# Side-chain swaps in a nanobody against a Gamasina chromo domain-containing protein

Target sequence: MVSAEEKKDELRSDGEKKEKKARGFERGLEAEKILGATDAAGELMFLMKWKDSSDADVVPAKVANVKCPQVVIKYYEERLVWDSSTCGKDKK

Starting nanobody sequence: QVQLQESGGGLVQAGGSLRLSCTTSGLTFRIPFMSWFRQAPGEEREFVGAIELKRGFTDYADSVKGRFTISRDNAKNTFYLQMNSLKTEDTAVYYCAALTYDPGYSKEFNWYWGQGTQVTVSS

Folding the sequences together gives this model.
Amino acid sequence: MVSAEEKKDELRSDGEKKEKKARGFERGLEAEKILGATDAAGELMFLMKWKDSSDADVVPAKVANVKCPQVVIKYYEERLVWDSSTCGKDKK
Amino acid sequence: QVQLQESGGGLVQAGGSLRLSCTTSGLTFRIPFMSWFRQAPGEEREFVGAIELKRGFTDYADSVKGRFTISRDNAKNTFYLQMNSLKTEDTAVYYCAALTYDPGYSKEFNWYWGQGTQVTVSS
């Protein structure tokens, strides 16, 4: 019957679409800024905010270092700790 | 599975403050990030801010930076959004979200969402 063929087509199409969703830089979006970093997956990953998108996803740092180095540099610059190391309490 | 429950929404006058809470449970996977999003009627969902759980670093959308603060209480598995100097354009449903990592089969990061809590800012 024709209905059996329809289900086969739907299952193939549905499964293939789910497995091939674009992520990270594959989405073709321009990086806006890094919101944070994690090593939960065993390598350094960034949570990336994308321009003209309200969502964020995770990209490997090694990829971000190449594809958007200025965004990565700015992320690290914003997290620099300026330390006087004199303890600041007195000038003994 | 991660389960998220928001609370603390309500009606507040412009210039006022409100604290939202998000309680997490079902800690089967790692949760590298907790985040807040919001959605006004007829608009797309908008990122508000995130906290990276290992080190506690936070970041925010430009529209709320300096007014909103994310914090956590690990003893209660609760994350907070402190909203100060509220404006009418902050009116939205606020969602708590967790970005999880499954080291098992999927080896992927996935977002899990709460039900949302309404914040209404009147002038």

The target is a chromo domain-containing protein from Gamasina, possibly just one domain of it. The site centres on a strand, target L35 to T38, and the loop that follows, target D39 to A41. Target M45, L47 and V58 add a hydrophobic patch, while target R23, K33, E78 and R79 supply charges.

Structures and binding effects alike are evaluated in silico, and none is measured. Numbering is sequential along each chain and follows no antibody scheme. Residues belong to the binder unless marked as the target's. Each variant is made from the best design so far, initially the starting nanobody.

## 1. R30I and L99I

Scoring R30I with L99I suggests essentially unchanged binding. In CDR1, I30 rests against target A40, which R30 only grazes. In CDR3, L99 lightly touches target L47 and V58, and I99 keeps only the latter contact. These small nonpolar adjustments seem to add little, and neither is kept.

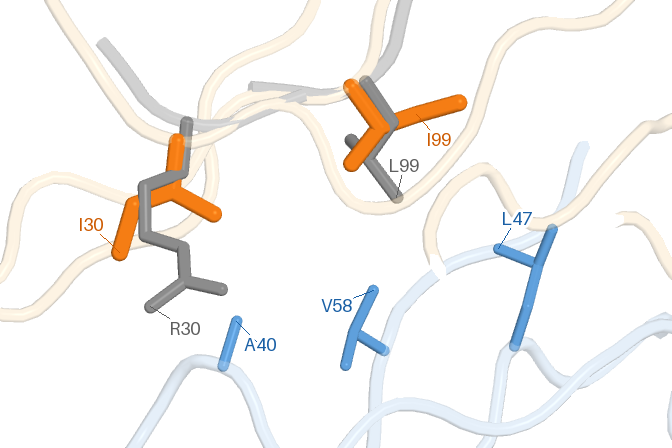
R30I and L99I, with old side chains in gray, new ones in orange, and target A40, L47 and V58 in blue. The close-ups each come from a single predicted structure, whose polar contacts are dashed; only those that persist from model to model count as bonds in the text.

## 2. P32L and F33L

P32L with F33L in CDR1 is predicted to disfavor binding. L32 meets target T38 and A40 just as proline does. F33, however, lies across target G36, A37, T38 and L47, whereas L33 reaches only target L47. The binder moves, and E108 loses its salt bridge to target R23. A flat ring probably covers the small residues of this strand better than a branched side chain can. Both swaps are dropped.

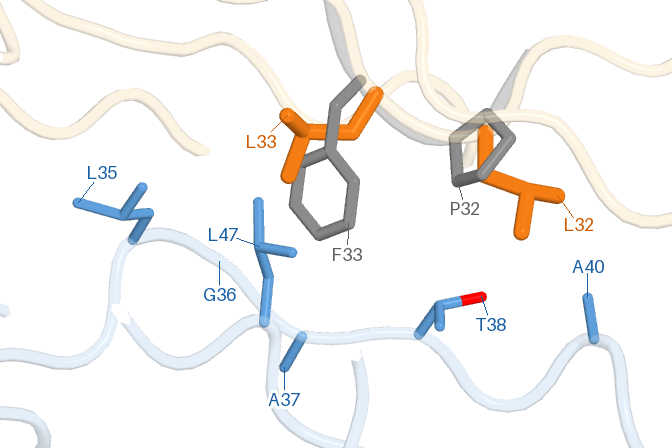
P32L and F33L beside target L35 to T38, A40 and L47.

## 3. Y101L and F109L

After Y101L and F109L, the binder is expected to hold on about as tightly as the best design so far. In CDR3, L101 still covers target A40 and A41. L109 keeps target A41, M45 and V58, leaves target T38, and makes a backbone hydrogen bond to target R23. Elsewhere, K54 loses its salt bridge to target D39, while the framework gains contacts with target S54. Aromatic rings appear dispensable at these positions, but the swaps bring no advantage and are not kept.

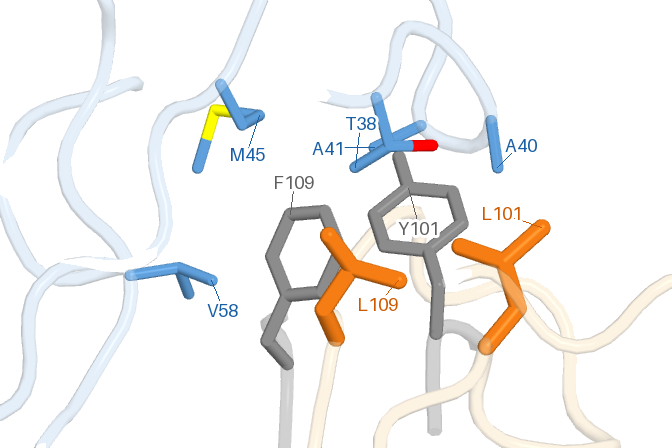
Y101L and F109L with target T38, A40, A41, M45 and V58.

## 4. P32A and F57N

For the variant with P32A and F57N, predicted binding improves. A32 touches target T38 and A40 more lightly than proline does, and N57 in CDR2 gives up the faint contact of F57 with target R79. These local changes do not explain the gain. It may come from salt bridges that form elsewhere, joining R55 to target D39 and D62 to target K33. Both swaps are carried forward.

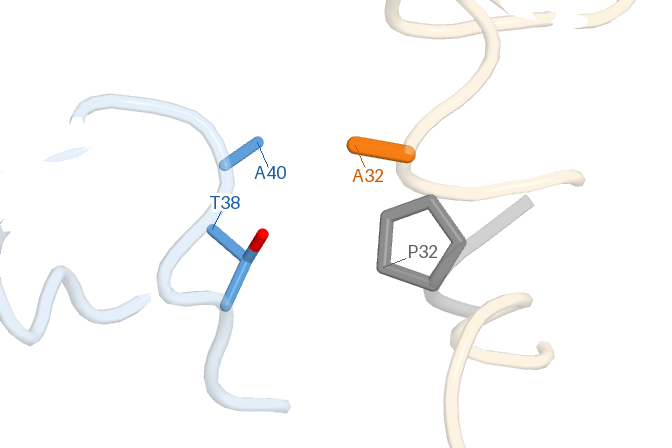
P32A next to target T38 and A40.

## 5. F33D and D59F

Scoring F33D with D59F suggests much poorer binding. The binder can no longer be placed reliably, so only the old contacts offer clues. F33D puts a charge where a ring covers the target strand and target L47. D59F, in CDR2, removes an acid that lies against target L35 and pairs with target K33 and R79. Either could be costly, and both are discarded.

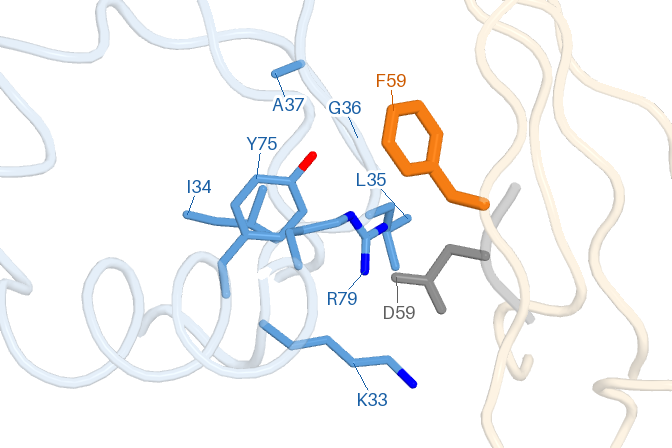
D59F with target K33 to A37, Y75 and R79.

## 6. E52G and R55K

E52G with R55K in CDR2 strongly disfavors binding in the model. G52 loses the glancing contact of E52 with target A37. K55 remains positive but does not sustain the salt bridge from R55 to target D39. Arginine's longer reach and forked tip may suit that acid better, and glycine may also loosen the loop. Neither swap is retained.

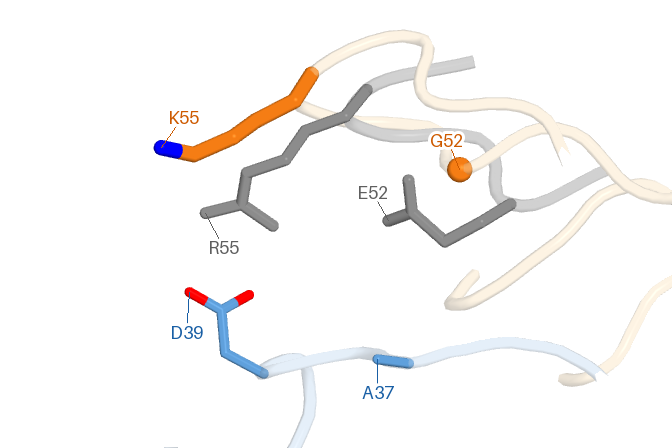
E52G and R55K near target A37 and D39.

## 7. Y101P and Y112G

After Y101P and Y112G in CDR3, the modelled binder holds on far more loosely than the best design so far. P101 abandons target A40 and A41, while position 112 has no lasting contact before or after. The binder repositions, taking F109 off target T38. Since leucine is tolerated at 101, the likely problem is lost nonpolar cover, or a loop reshaped by rigid proline and flexible glycine. The variant is set aside.

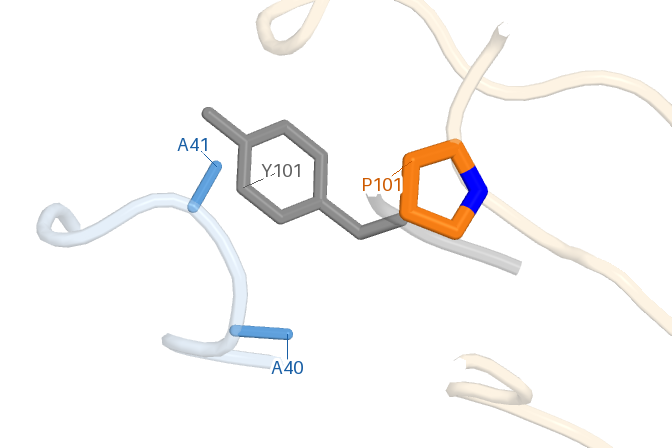
Y101P beside target A40 and A41.

## 8. E52D and K54F

For the variant with E52D and K54F, computed binding deteriorates. Both CDR2 residues find new contacts: D52 meets target G36 and hydrogen-bonds to the backbone of target A37, and F54 lies along target A37 to D39. However, the binder moves, and salt bridges disappear from K54 and R55 to target D39 and from D62 to target K33. The added packing apparently cannot repay the lost charge pairing, and the swaps are dropped.

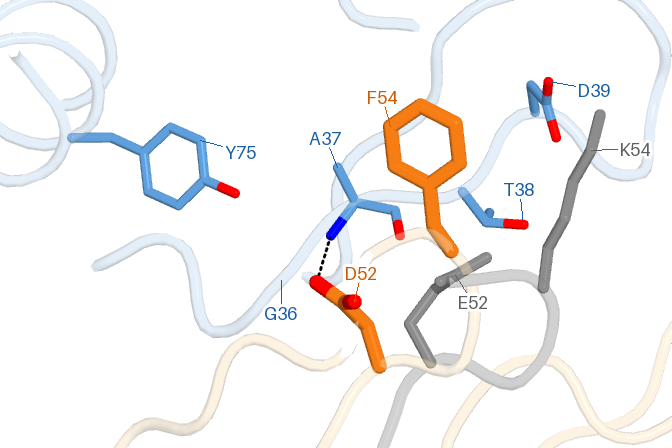
E52D and K54F with target G36 to D39 and Y75.

## 9. F33Y and R55G

Scoring F33Y with R55G points to much weaker predicted binding. Y33 hydrogen-bonds to the backbone of target L35 and G36, but its ring no longer covers target A37 and T38. G55 cannot pair with target D39, and D62 parts from target K33 as the binder resettles. The hydroxyl may pull the ring out of place, though its effect cannot be separated from the loss of arginine. Neither swap is kept.

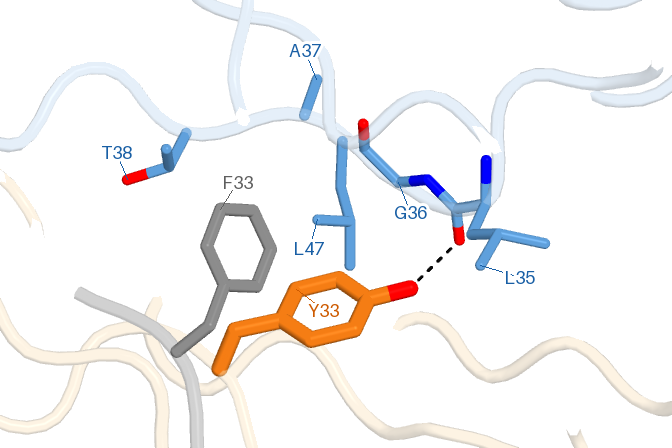
F33Y against target L35 to T38 and L47.

## 10. E52D and W111R

E52D in CDR2 with W111R in CDR3 is predicted to disfavor binding strongly. Locally little changes: D52 still skims target A37, and R111 preserves tryptophan's hydrogen bond to the backbone of target A56. Yet the binder is displaced, with F33 leaving target A37 and T38 and D59 leaving target L35. Tryptophan's nonpolar bulk may help seat the binder, although E52D could contribute to the loss. Both are discarded.

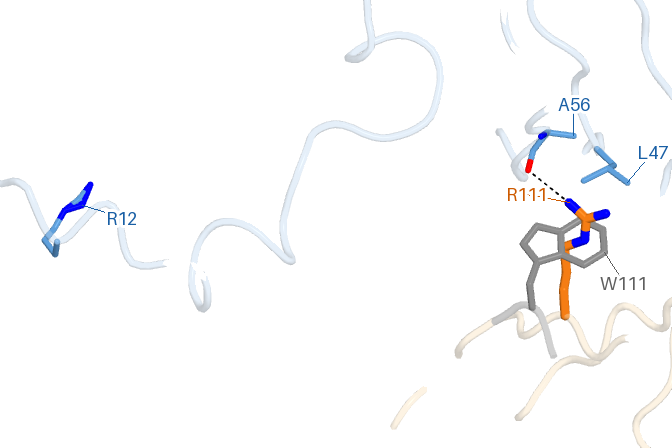
W111R with target R12, L47 and A56.

## 11. E108D and W111Y

After E108D and W111Y in CDR3, the binder is expected to hold on more loosely than the best design so far. The shorter D108 loses a marginal contact with target R23. Y111 keeps the hydrogen bond to the backbone of target A56 and leans on that residue, but the binder moves and F109 leaves target T38. This again suggests that the hydrogen bond alone does not replace tryptophan. The variant is not kept.

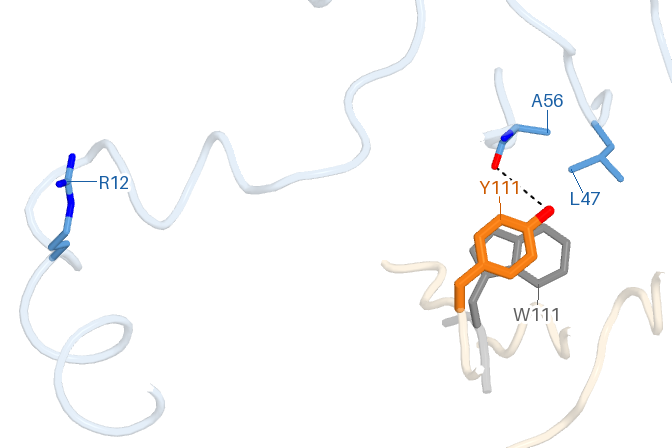
W111Y with target R12, L47 and A56.

## 12. A32V and L99Y

For the variant with A32V and L99Y, modelled binding improves. V32 fits against target T38 and A40, which alanine scarcely reaches. Y99 turns leucine's light touch on target L47 and V58 into close packing and adds a hydrogen bond to the backbone of target V58. Both larger side chains seem to fill spare room, outweighing a lost contact between F109 and target T38. They are carried forward together.

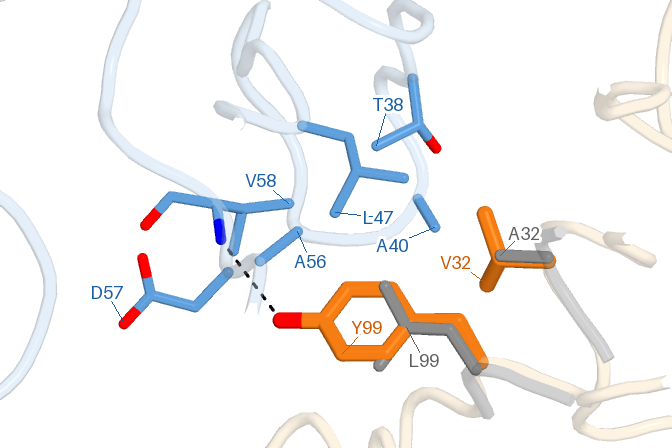
A32V and L99Y with target T38, A40, L47 and A56 to V58.

## 13. F33H and E52D

Scoring F33H with E52D suggests far poorer binding. H33 only brushes target L35, G36 and L47, in place of phenylalanine's broad cover. D52 loses touch with target A37, and D59 comes off target L35. A smaller, more polar ring probably suits this surface poorly, though E52D again shares the result. Both swaps are dropped.

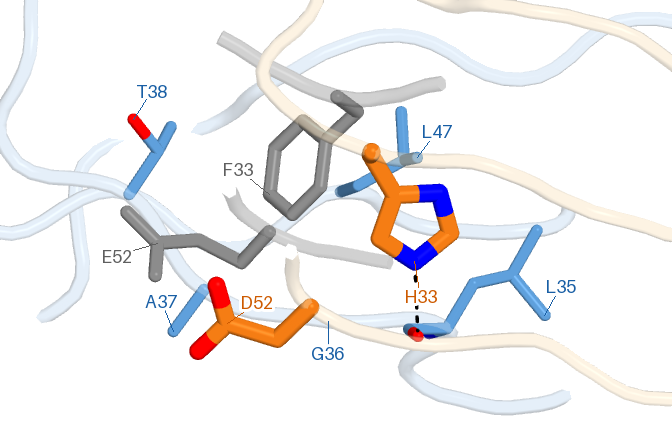
F33H and E52D beside target L35 to T38 and L47.

## 14. V32D and F109L

V32D in CDR1 with F109L in CDR3 strongly disfavors predicted binding. D32 hydrogen-bonds to target T38 but leaves target A40 and brings a negative charge close to target D39. In the altered pose, R30 pairs with that target acid in place of K54 and R55, D59 separates from target R79, and L109 misses target V58. Because F109L is tolerated in variant 3, charge repulsion is the likelier cause. Neither swap is retained.

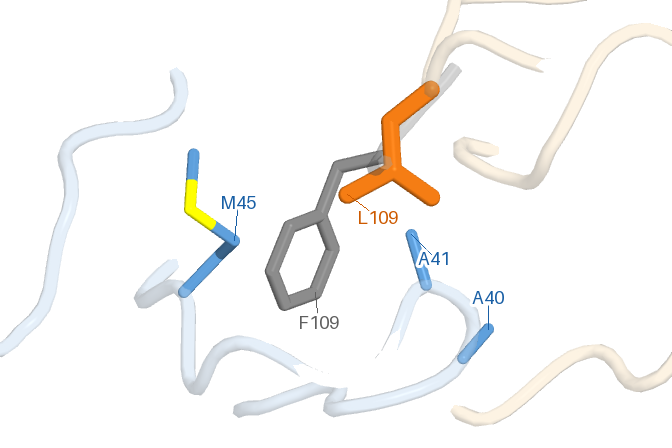
F109L near target A40, A41 and M45, with the old binder laid onto the new pose.

## 15. N57Q and D59E

After N57Q and D59E in CDR2, the binder is predicted to hold on about as tightly as the best design so far. Each side chain grows by a methylene group. Q57 makes fuller contact with target R79, while E59 keeps both the contact with target L35 and the salt bridge to target R79. This region seems to accept extra length when the chemistry is conserved. The design stays as it is.

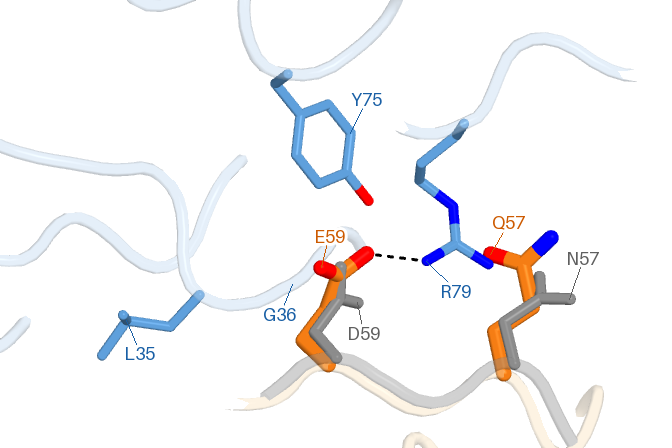
N57Q and D59E with target L35, G36, Y75 and R79.

## 16. Y99A and W111Y

For the variant with Y99A and W111Y, predicted binding deteriorates. A99 retains only a faint contact with target V58, losing tyrosine's packing and hydrogen bond. Y111 sits against target L47 and A56 but lacks tryptophan's hydrogen bond to the latter's backbone. The binder also moves, drawing V32 off target T38. CDR3 appears to benefit from large rings that both cover this patch and bond to its backbone. The swaps are discarded.

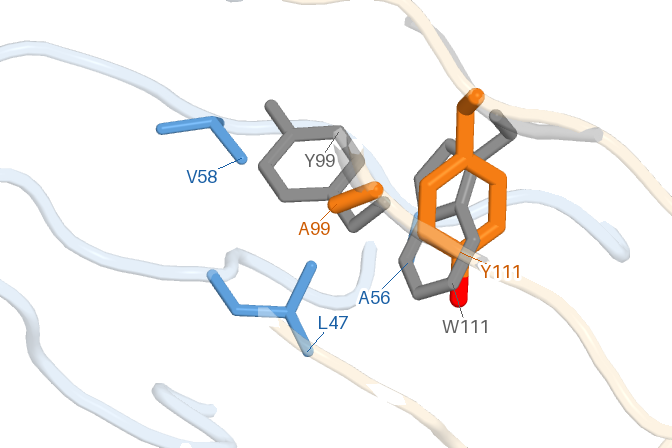
Y99A and W111Y near target L47, A56 and V58, with the old binder superposed on the new pose.

## 17. K54R and T58E

Scoring K54R with T58E in CDR2 suggests better binding. R54 keeps lysine's salt bridge to target D39, adds a hydrogen bond to that residue's backbone, and rests on target A40. With E58, the backbone hydrogen bond from T58 to target R79 is lost. Elsewhere, E52 gains a hydrogen bond to target T38, and R45 one to the backbone of target S54. Arginine's broad hydrogen-bonding tip plausibly helps, though neither swap is tested alone. Both are kept.

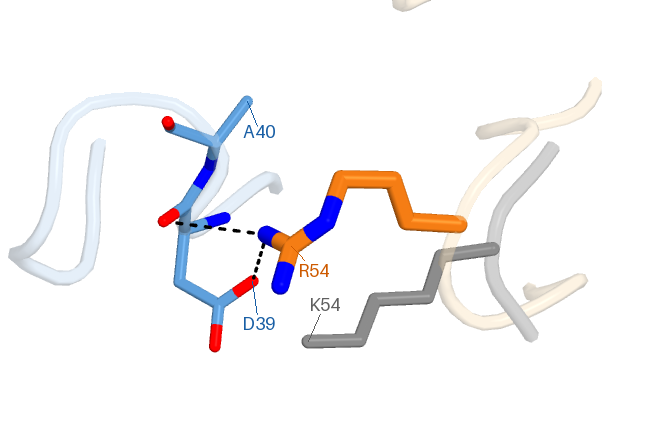
K54R beside target D39 and A40.

## The resulting design

Variant 17 is the best overall and is predicted to bind far better than the starting nanobody. It carries P32V, K54R, F57N, T58E and L99Y.

Final sequence: QVQLQESGGGLVQAGGSLRLSCTTSGLTFRIVFMSWFRQAPGEEREFVGAIELRRGNEDYADSVKGRFTISRDNAKNTFYLQMNSLKTEDTAVYYCAAYTYDPGYSKEFNWYWGQGTQVTVSS

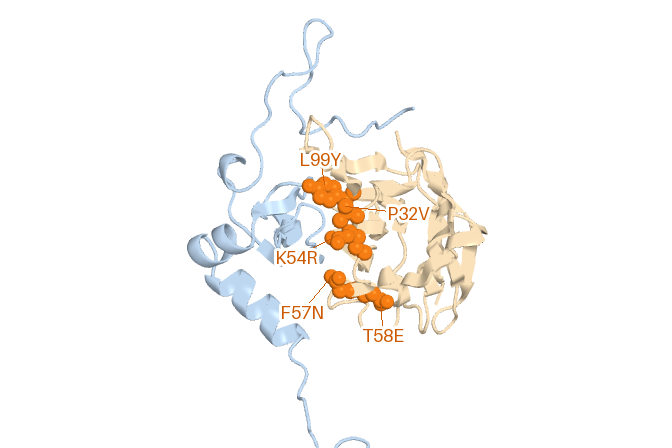
The whole final complex, with the target in pale blue, the binder in pale orange, and side chains that differ from the start as orange spheres.

## What this target wants from a binder

Every variant combines swaps, so preferences at single positions are inferences. The predictions favor nonpolar cover of the target strand and loop: phenylalanine at 33 over target G36 to T38 and L47, and a compact residue such as valine at 32. Around target L47, A56 and V58, they favor Y99 and W111, which combine large rings with hydrogen bonds to the target backbone. Positions 101 and 109 suit hydrophobic side chains, and leucines serve there about as well as aromatics.

Around this core, the predictions favor complementary charges: arginines at 54 and 55 for target D39, an acid of either length at 59 for target R79, and framework D62 and K65 for target K33 and E78, respectively.

They disfavor variants that replace F33, R55 or W111, even conservatively, along with those that shorten E52, put an acid at 32 near target D39, or bring proline and glycine into CDR3 at 101 and 112. In these models, a new local contact seldom pays when the binder moves and gives up its established packing or salt bridges.